Binder replacements against an ArnR1-like winged helix-turn-helix protein

The target was an archaeal ArnR1-like winged helix-turn-helix domain-containing protein.

Target sequence: MKESEYRSKMRIIFDILDTIDEEGEAKITTILYRANLSYDRLKRYLNELMGAGLVKEETDRKGRKLFYLTGNGRKMLNELRKVISLADAFGLRV

Starting minibinder: MEESEGGRRRRKRRAQAQLRILHRALRTIFRMIRENPALAFLLESARDVSRQANEAQAEVDAL

Here is the predicted structure of the unmutated complex.
């Protein structure tokens, strides 16, 4: 059975945080592509993550918005990675 | 459908392992929310994980 198109909210949040962490500072277009989300959905997730103090937004020298993880954001990413990695090893979708 | 005794024991062990992981995931989610209440949006994830844990528990109970 191939149900890869439906992700839990926890997995979506992991994918967003992981993308930002890998980039260091991430453009919204990079997050959109790598996390496979619509623009409206990604905006809502980013607003929640910023409101929770996990992600911050900055403007580069050319006026482009860039997103990066706070220390709390990296802590949450690490916790989610542990849970998701263990669940994946046992075939669970959390 | 046929299932051998060995097949039944394998399914039970798998369900028990899954249950342990799902409980760990729940504890982690609730700990994160307790430490940062702004993460309350994760309650939906906790509900989904709890449903899966109930299903795994039911399978253990049936086997």
């Amino acid at each position: 059975m191939k149900e890869s198109e439906y992700r839990s909210k926890m997995r979506i949040i992991f994918d967003i945080l992981d993308t930002i962490d890998e980039e260091g500072e991430a453009k919204i277009t990079t997050i959109l592509y790598r996390a496979n989300l619509s623009y409206d959905r990604l905006k809502r997730y980013l607003n929640e993550l910023m409101g929770a103090g996990l992600v911050k937004e900055e403007t580069d020298r050319k006026g482009r918005k860039l997103f990066y993880l706070t220390g709390n954001g990296r802590k949450m990413l690490n916790e989610l990675r542990k849970v998701i990695s263990l669940a994946d090893a046992f075939g669970l979708r959390v | 459908m046929e299932e051998s005794e060995g097949g039944r024991r394998r399914r039970k062990r798998r369900a028990q392992a899954q249950l342990r992981i799902l409980h760990r995931a729940l504890r982690t989610i609730f700990r994160m929310i307790r430490e940062n209440p702004a993460l309350a949006f994760l309650l939906e994830s906790a509900r989904d994980v709890s449903r899966q844990a109930n299903e795994a528990q039911a399978e253990v109970d049936a086997l």

All structures and effects on binding described here came from computation, and none was measured.

Mutant 1. Leu22Met replaced a leucine in the binder's first helix that touched target Leu92. Our model estimated that it left binding about unchanged, so the starting design remained the current lead. Methionine, similarly hydrophobic, still touched Leu92, although binder Gln18 and Ile21 lost contact with that residue.

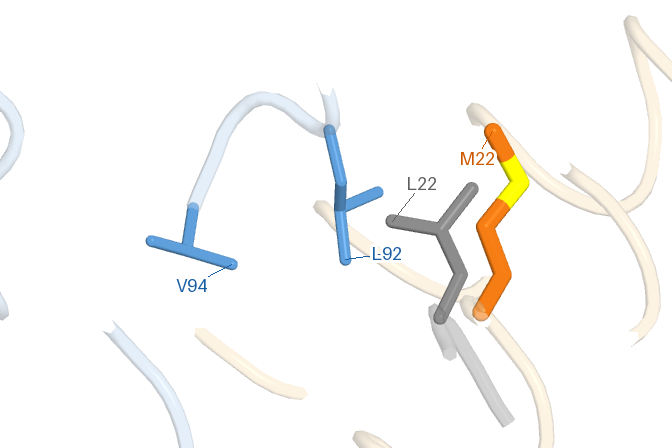
Leu22Met near target Leu92 and Val94, with the old side chain gray, the new one orange and target residues blue. Here and below, any dashes link polar atoms that lie close in one sampled model; a bond that most other predictions lack is treated as absent in the text.

Mutant 2. Ile21Met+Met32Leu changed two first-helix residues: Ile21 lay against target Leu86, Ala87, Phe90 and Leu92, and Met32 against Glu79. This form was predicted to perform worse than the current lead. It could not be placed reliably on the target. Both replacements were hydrophobic, suggesting a problem of shape, but neither could be singled out.

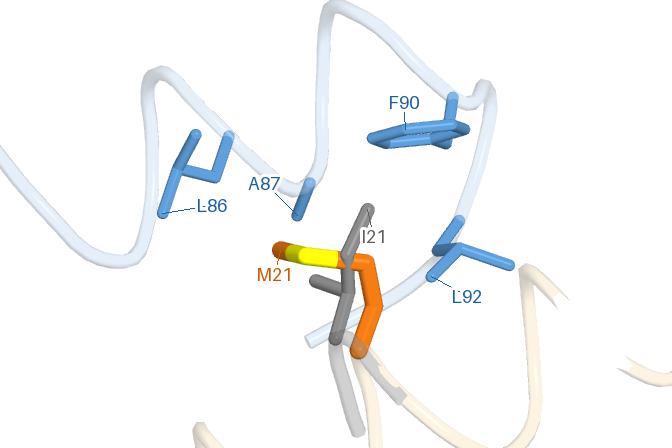
Ile21Met with target Leu86, Ala87, Phe90 and Leu92.

Mutant 3. Phe41Tyr+Glu44Arg altered the second helix, where Phe41 touched target Ile13 and Glu48, and Glu44 formed a salt bridge with target Lys9. In simulations, the mutant was predicted to bind far less favorably than the current lead. No dependable binding arrangement emerged. Arginine may have been repelled by Lys9, though the pairing left the cause open.

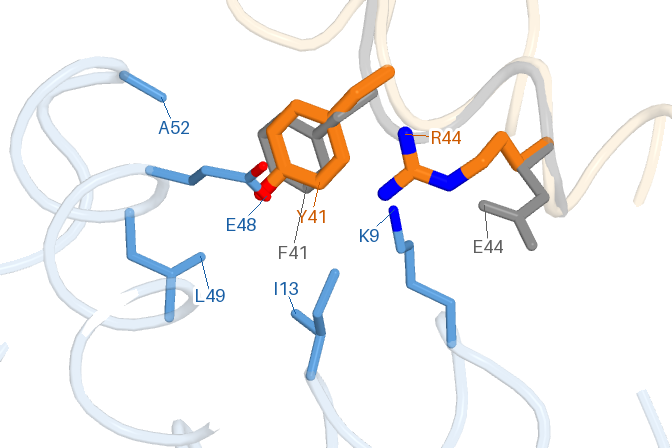
Phe41Tyr+Glu44Arg in an overlay of the designs, with target Lys9, Ile13 and Glu48.

Mutant 4. Leu39Asp replaced a second-helix leucine resting against target Leu54 and Met76. With it, the predicted association deteriorated sharply, and the binder's position became uncertain. Aspartate probably suited this site poorly because burying a charge among nonpolar side chains strips away its water without supplying a partner.

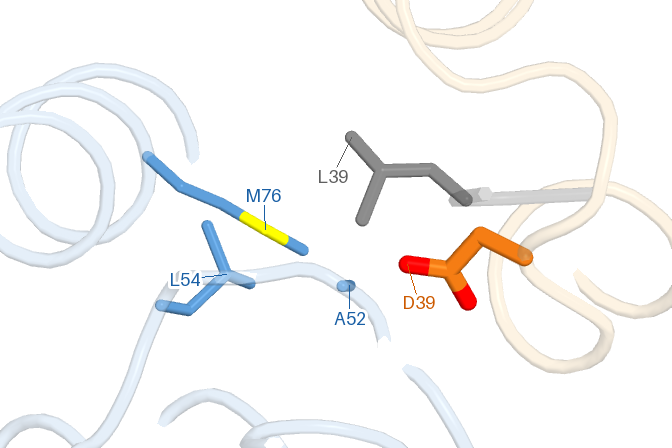
Leu39Asp in an overlay of the designs, with target Ala52, Leu54 and Met76.

Mutant 5. Glu44Gly removed the side chain that paired with target Lys9. Our model estimated that binding was essentially unchanged, and the current lead stayed. Glycine made no lasting contact, while binder Met32 took over from Leu42 in touching target Met76. The salt bridge appeared dispensable, so its loss alone was unlikely to explain mutant 3.

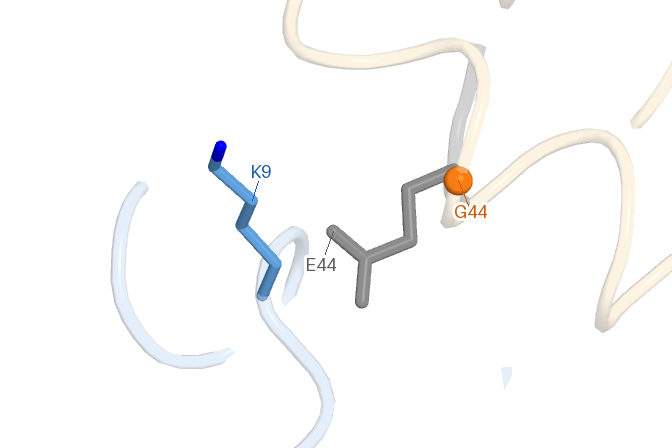
Glu44Gly beside target Lys9.

Mutant 6. Ala38Phe enlarged a residue near the start of the second helix that touched target Ala52. Against the target, this form was computed to perform worse than the current lead. Phenylalanine still touched Ala52 but found no further partner, suggesting that the ring added bulk where there was little use for it.

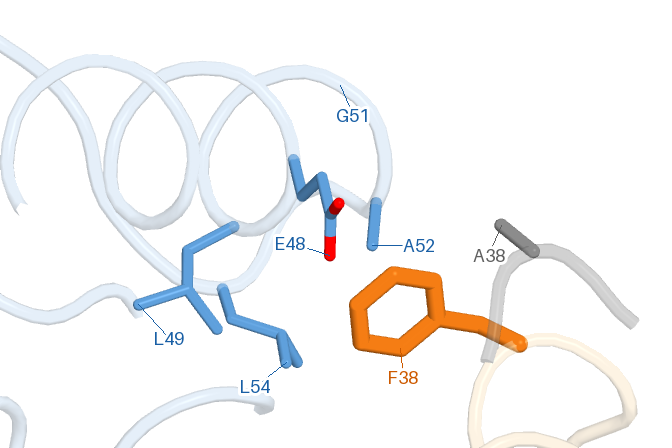
Ala38Phe with target Glu48, Ala52 and Leu54.

Mutant 7. Ser45Ala+Val49Phe replaced a serine hydrogen-bonded to the backbone of target Met10 and a valine touching target Val94, both in the second helix. In simulations, the mutant was predicted to bind about as favorably as the current lead, and it was not retained. Ala45 kept a nonpolar contact with Met10, and Phe49 reached both Val83 and Val94. The added hydrophobic contact may have offset the missing hydrogen bond, or neither may have mattered much.

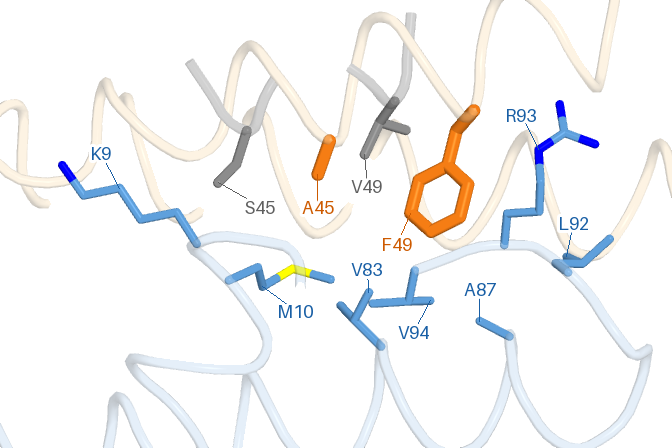
Ser45Ala+Val49Phe with target Met10, Val83 and Val94.

Mutant 8. Ala56Gln changed a late second-helix position that had no consistent contact with the target. With it, the predicted association improved, and the mutant became the current lead. Gln56 had no consistent contact either, but binder Gln18 now touched target Phe90 and hydrogen-bonded to its backbone. The benefit was presumably indirect, by a route the contacts did not reveal.

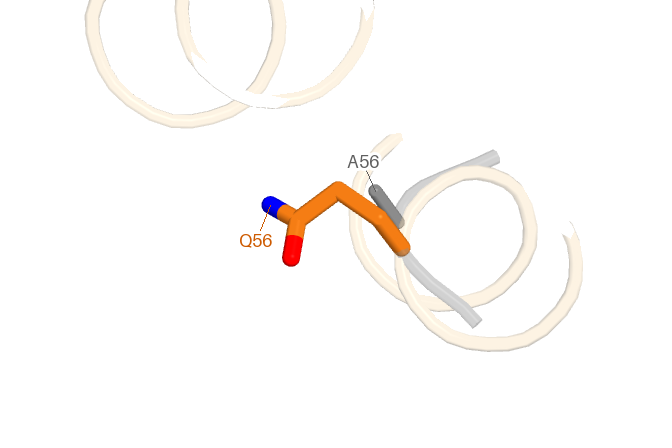
Ala56Gln, with no target residue near enough to draw.

Mutant 9. Phe41Tyr added a hydroxyl to the ring lying against target Lys9, Ile13 and Glu48. Our model estimated little change in binding, and the current lead was kept. Tyrosine preserved those contacts, reached target Tyr45 and hydrogen-bonded to Glu48, while binder Asn36 lost its hydrogen bond to the backbone of target Ala52. These changes may have balanced out. Tolerance of tyrosine also pointed toward Arg44 as the trouble in mutant 3, although the background now differed.

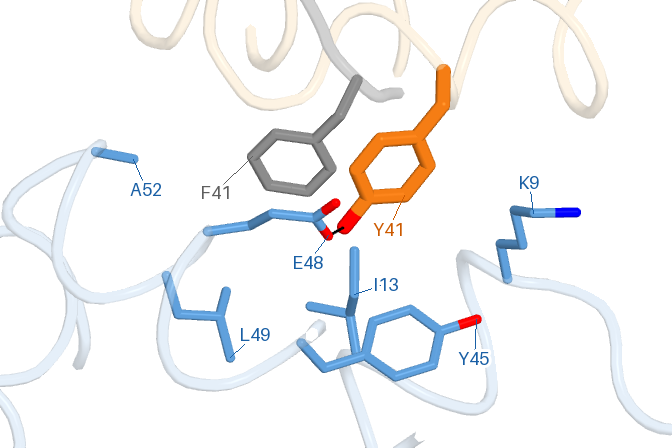
Phe41Tyr with target Lys9, Ile13, Tyr45 and Glu48.

Mutant 10. Ile21Glu replaced the isoleucine nestled among target Leu86, Ala87, Phe90 and Leu92. This form was predicted to perform far worse than the current lead. The model found no convincing placement for it, probably because this wholly nonpolar patch offered nothing to stabilize a carboxylate.

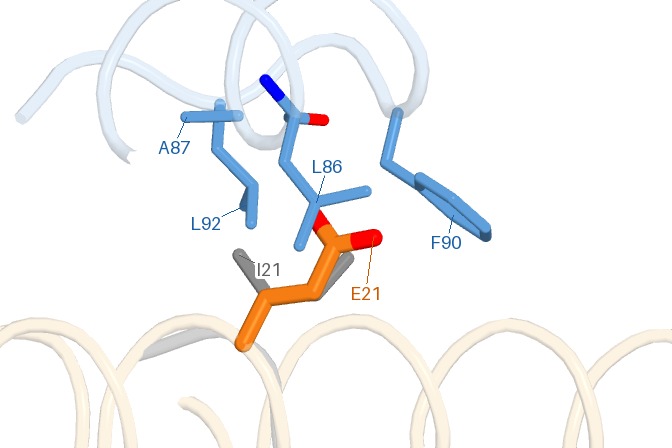
Ile21Glu in an overlay of the designs, with target Leu86, Ala87, Phe90 and Leu92.

Mutant 11. Arg31Lys+Val49Met replaced a first-helix arginine salt-bridged to target Glu79 and a valine that only grazed target Val94. In simulations, the mutant was predicted to bind less favorably than the current lead. Lys31 held no regular contact, Met49 lay against target Met10, and binder Gln18 no longer rested on Phe90. Lysine, with its shorter reach, may have been a poorer partner for Glu79, but the effect could not be separated from that of Met49.

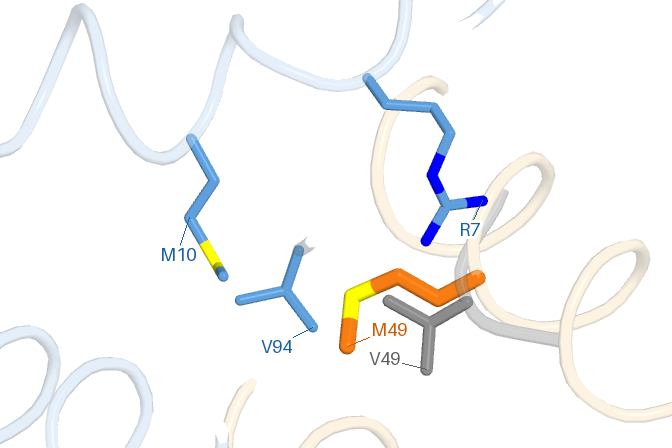
Val49Met with target Arg7, Met10 and Val94.

Mutant 12. Ala38Gly removed the methyl group touching target Ala52. With it, the modelled association improved, and the mutant became the current lead, carrying Gln56 as well. Gly38 only brushed target Glu48, but binder Met32 reached Leu80, Phe41 reached Tyr45 and Leu42 moved from Met76 to Lys9. Binder Asn36 lost its backbone hydrogen bond to the target. Taken with Ala38Phe, this suggested that less bulk at position 38 let the neighboring residues settle better.

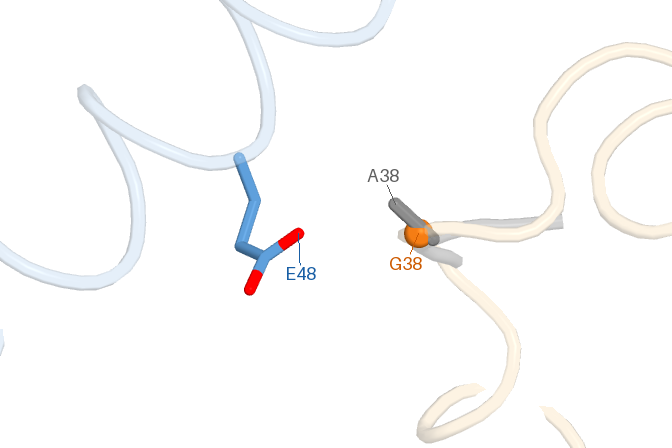
Ala38Gly in an overlay of the designs, with target Glu48.

Mutant 13. Ala46Val changed a second-helix residue with no persistent target contact. Our model estimated that it greatly diminished binding. Valine also stayed clear of the target, while binder Phe41 lost target Tyr45 and Leu42 lost Lys9. The contacts hardly explained so large an effect. A β-branched side chain, less suited to a helix than alanine, may have disturbed the binder's own structure.

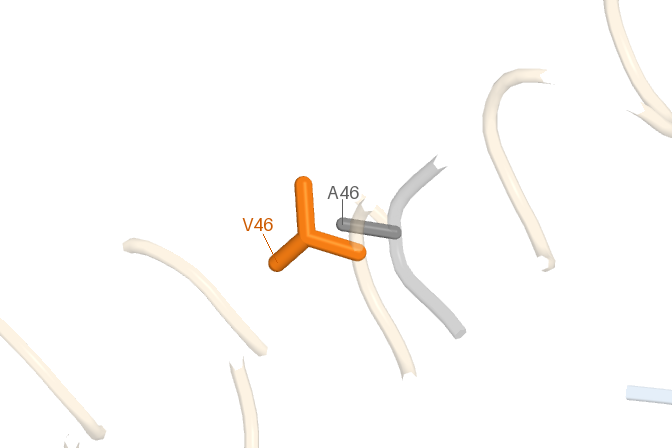
Ala46Val, with no target residue within drawing range.

Mutant 14. Leu22Met+Val49Ala changed one residue in each helix: Leu22 touched target Leu92, and Val49 touched Val94. This form was predicted to perform far better than the current lead and replaced it, keeping Gly38 and Gln56. The binder shifted on the target. Met22 now lay against Val83, Leu86 and Ala87, while Ala49 still met Val94. Binder Ala15 and Leu19 took over target Phe90 from Arg14 and Ala17, and Gln18 reached Leu86. Leu22Met alone had made little difference in the starting design, so the smaller residue at 49 may have made room for the shift. Val49Ala was never tested alone, however.

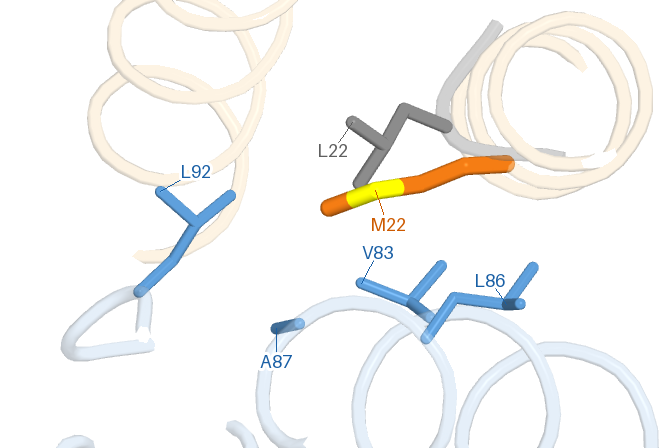
Leu22Met in an overlay of the designs, with target Val83, Leu86, Ala87 and Leu92.

Mutant 15. Ala49Leu+Gln56Tyr enlarged the alanine touching target Val94 and the glutamine that by now lay against target Phe90 and Leu92. In simulations, the mutant was predicted to bind far less favorably than the current lead. Leu49 touched Leu92, and Tyr56 had no stable contact. The binder moved, returning Met22 to Leu92 and Ile21 to Phe90, much as before mutant 14. Added bulk at either position could have undone the newer fit.

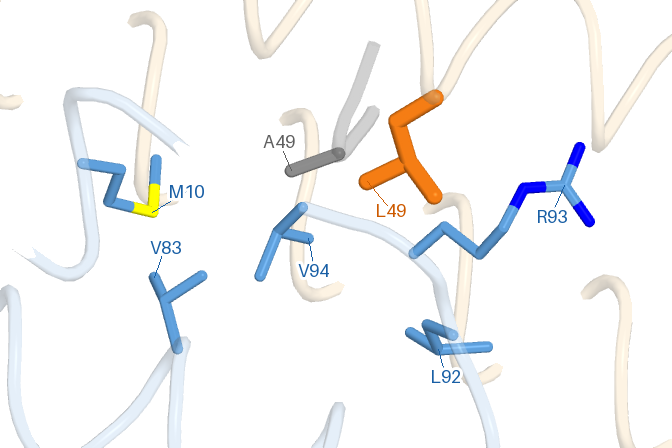
Ala49Leu with target Met10, Val83, Leu92 and Val94.

Mutant 16. Leu26Met+Met32Leu changed first-helix residues that touched target Val83 (Leu26) and Asn72, Lys75 and Met76 (Met32). With these replacements, the predicted association held, and the current lead stayed. Met26 kept Val83, Leu32 kept only Met76, and binder Ala49 gained target Met10. Similar hydrophobic side chains seemed acceptable here. This cast some suspicion on Ile21Met in mutant 2, though the binder had since shifted.

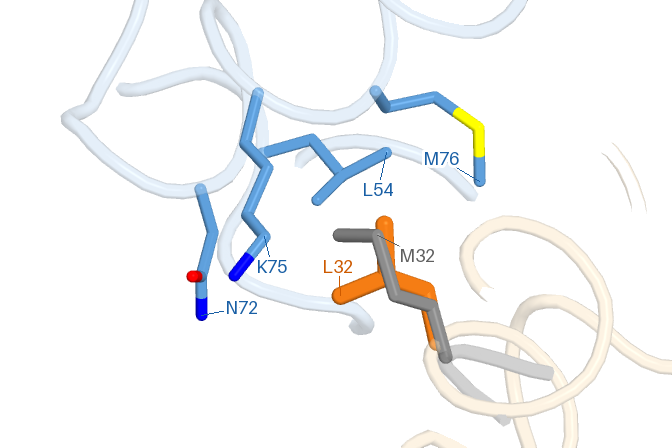
Met32Leu with target Leu54, Asn72, Lys75 and Met76.

Mutant 17. Ala15Leu+Ile29Val replaced a first-helix alanine touching target Phe90 and an isoleucine set against target Met76, Glu79 and Leu80. Our model estimated no appreciable change in binding, so neither was carried forward. Leu15 still met Phe90, the shorter Val29 kept only Met76, and binder Leu42 lost target Met10. Both sites apparently tolerated a change in nonpolar size, unless a gain at one masked a loss at the other.

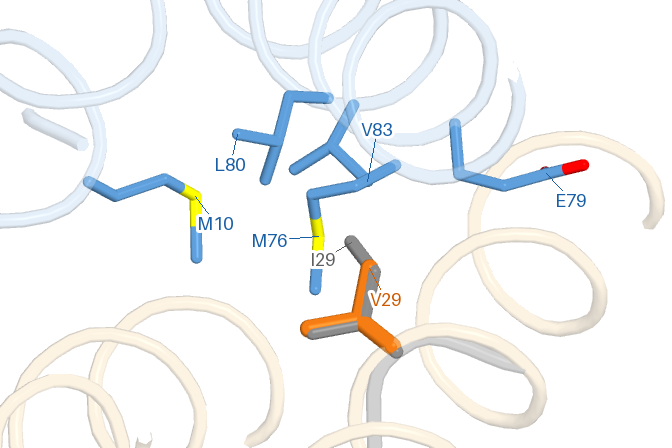
Ile29Val with target Met76, Glu79 and Leu80.

Mutant 18. Ala49Leu, this time alone, enlarged the residue facing target Val94. Against the target, this form was computed to perform far worse than the current lead. Leucine still touched Val94, but the binder moved: Ala15 and Leu19 left target Phe90, and Gln18 traded Leu86 for Leu92. This replacement was therefore enough to account for mutant 15. Although phenylalanine had been tolerated in mutant 7, the arrangement reached in mutant 14 seemed to depend on a small residue at 49.

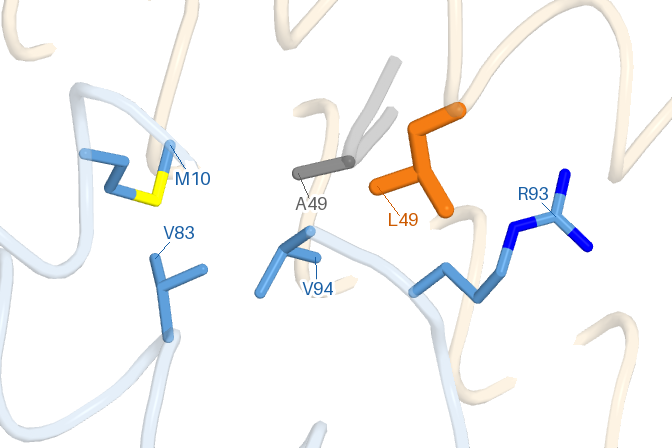
Ala49Leu with target Met10, Val83, Arg93 and Val94.

Mutant 19. Gln18Leu+Ile29Lys replaced the glutamine lying on target Leu86 and Phe90 and the isoleucine against target Met76, Glu79 and Leu80. In simulations, the mutant was predicted to bind far less favorably than the current lead, and its placement could not be trusted. Since valine had been tolerated at 29, a charge beside Met76 and Leu80 was a plausible cause despite the nearby Glu79, but Leu18 may also have contributed.

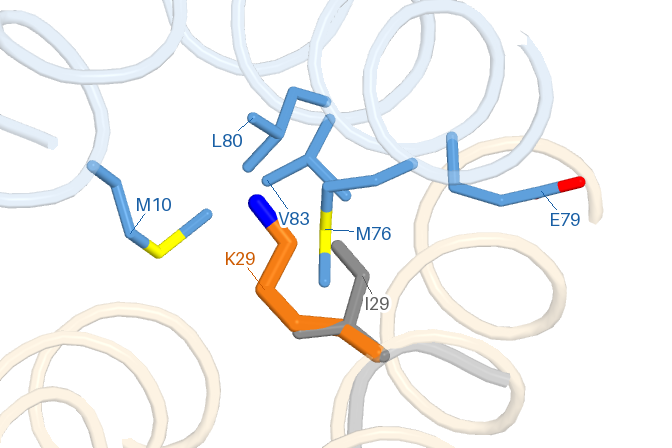
Ile29Lys in an overlay of the designs, with target Met76, Glu79 and Leu80.

The best design overall was mutant 14, which differed from the start by Leu22Met+Ala38Gly+Val49Ala+Ala56Gln. It was predicted to bind far better than the starting design, with a confidently modelled interface.

Final sequence: MEESEGGRRRRKRRAQAQLRIMHRALRTIFRMIRENPGLAFLLESARDASRQANEQQAEVDAL

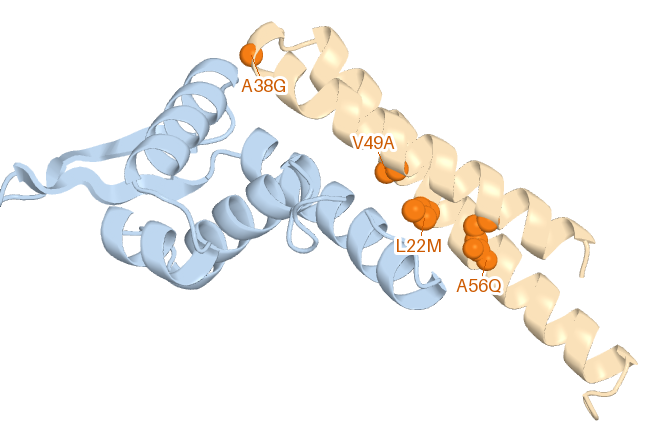
The whole final complex, with the target pale blue, the binder pale orange and side chains that differ from the start as orange spheres.

The predictions favored a largely hydrophobic binder face spread over two helices. On the first, Ala15, Gln18 and Leu19 surrounded target Phe90, Ile21 and Met22 covered Leu86, Met22 and Leu26 met Val83, and Ile29 and Met32 lay on Met76. On the second, Leu39 met target Ala52 and Leu54, an aromatic ring at 41 lay by Ile13, Tyr45 and Glu48, and Leu42 touched Lys9, Met10 and Ile13. At the polar margins, Ser45 and Gln52 hydrogen-bonded to the backbones of target Met10 and Arg93, and Gln56 rested by Phe90 and Leu92.

The models also favored keeping certain binder positions small: glycine at 38, alanine at 46, and alanine at 49 alongside Met22. They disfavored acidic residues at the nonpolar sites 21 and 39 and, less certainly, positive charges at 29 and 44. The salt bridge to target Lys9 appeared optional, and an extra hydrogen bond to Glu48 brought no net gain. Above all, the predictions favored side chains that kept charge out of the hydrophobic contact and were small enough to let both helices settle onto it.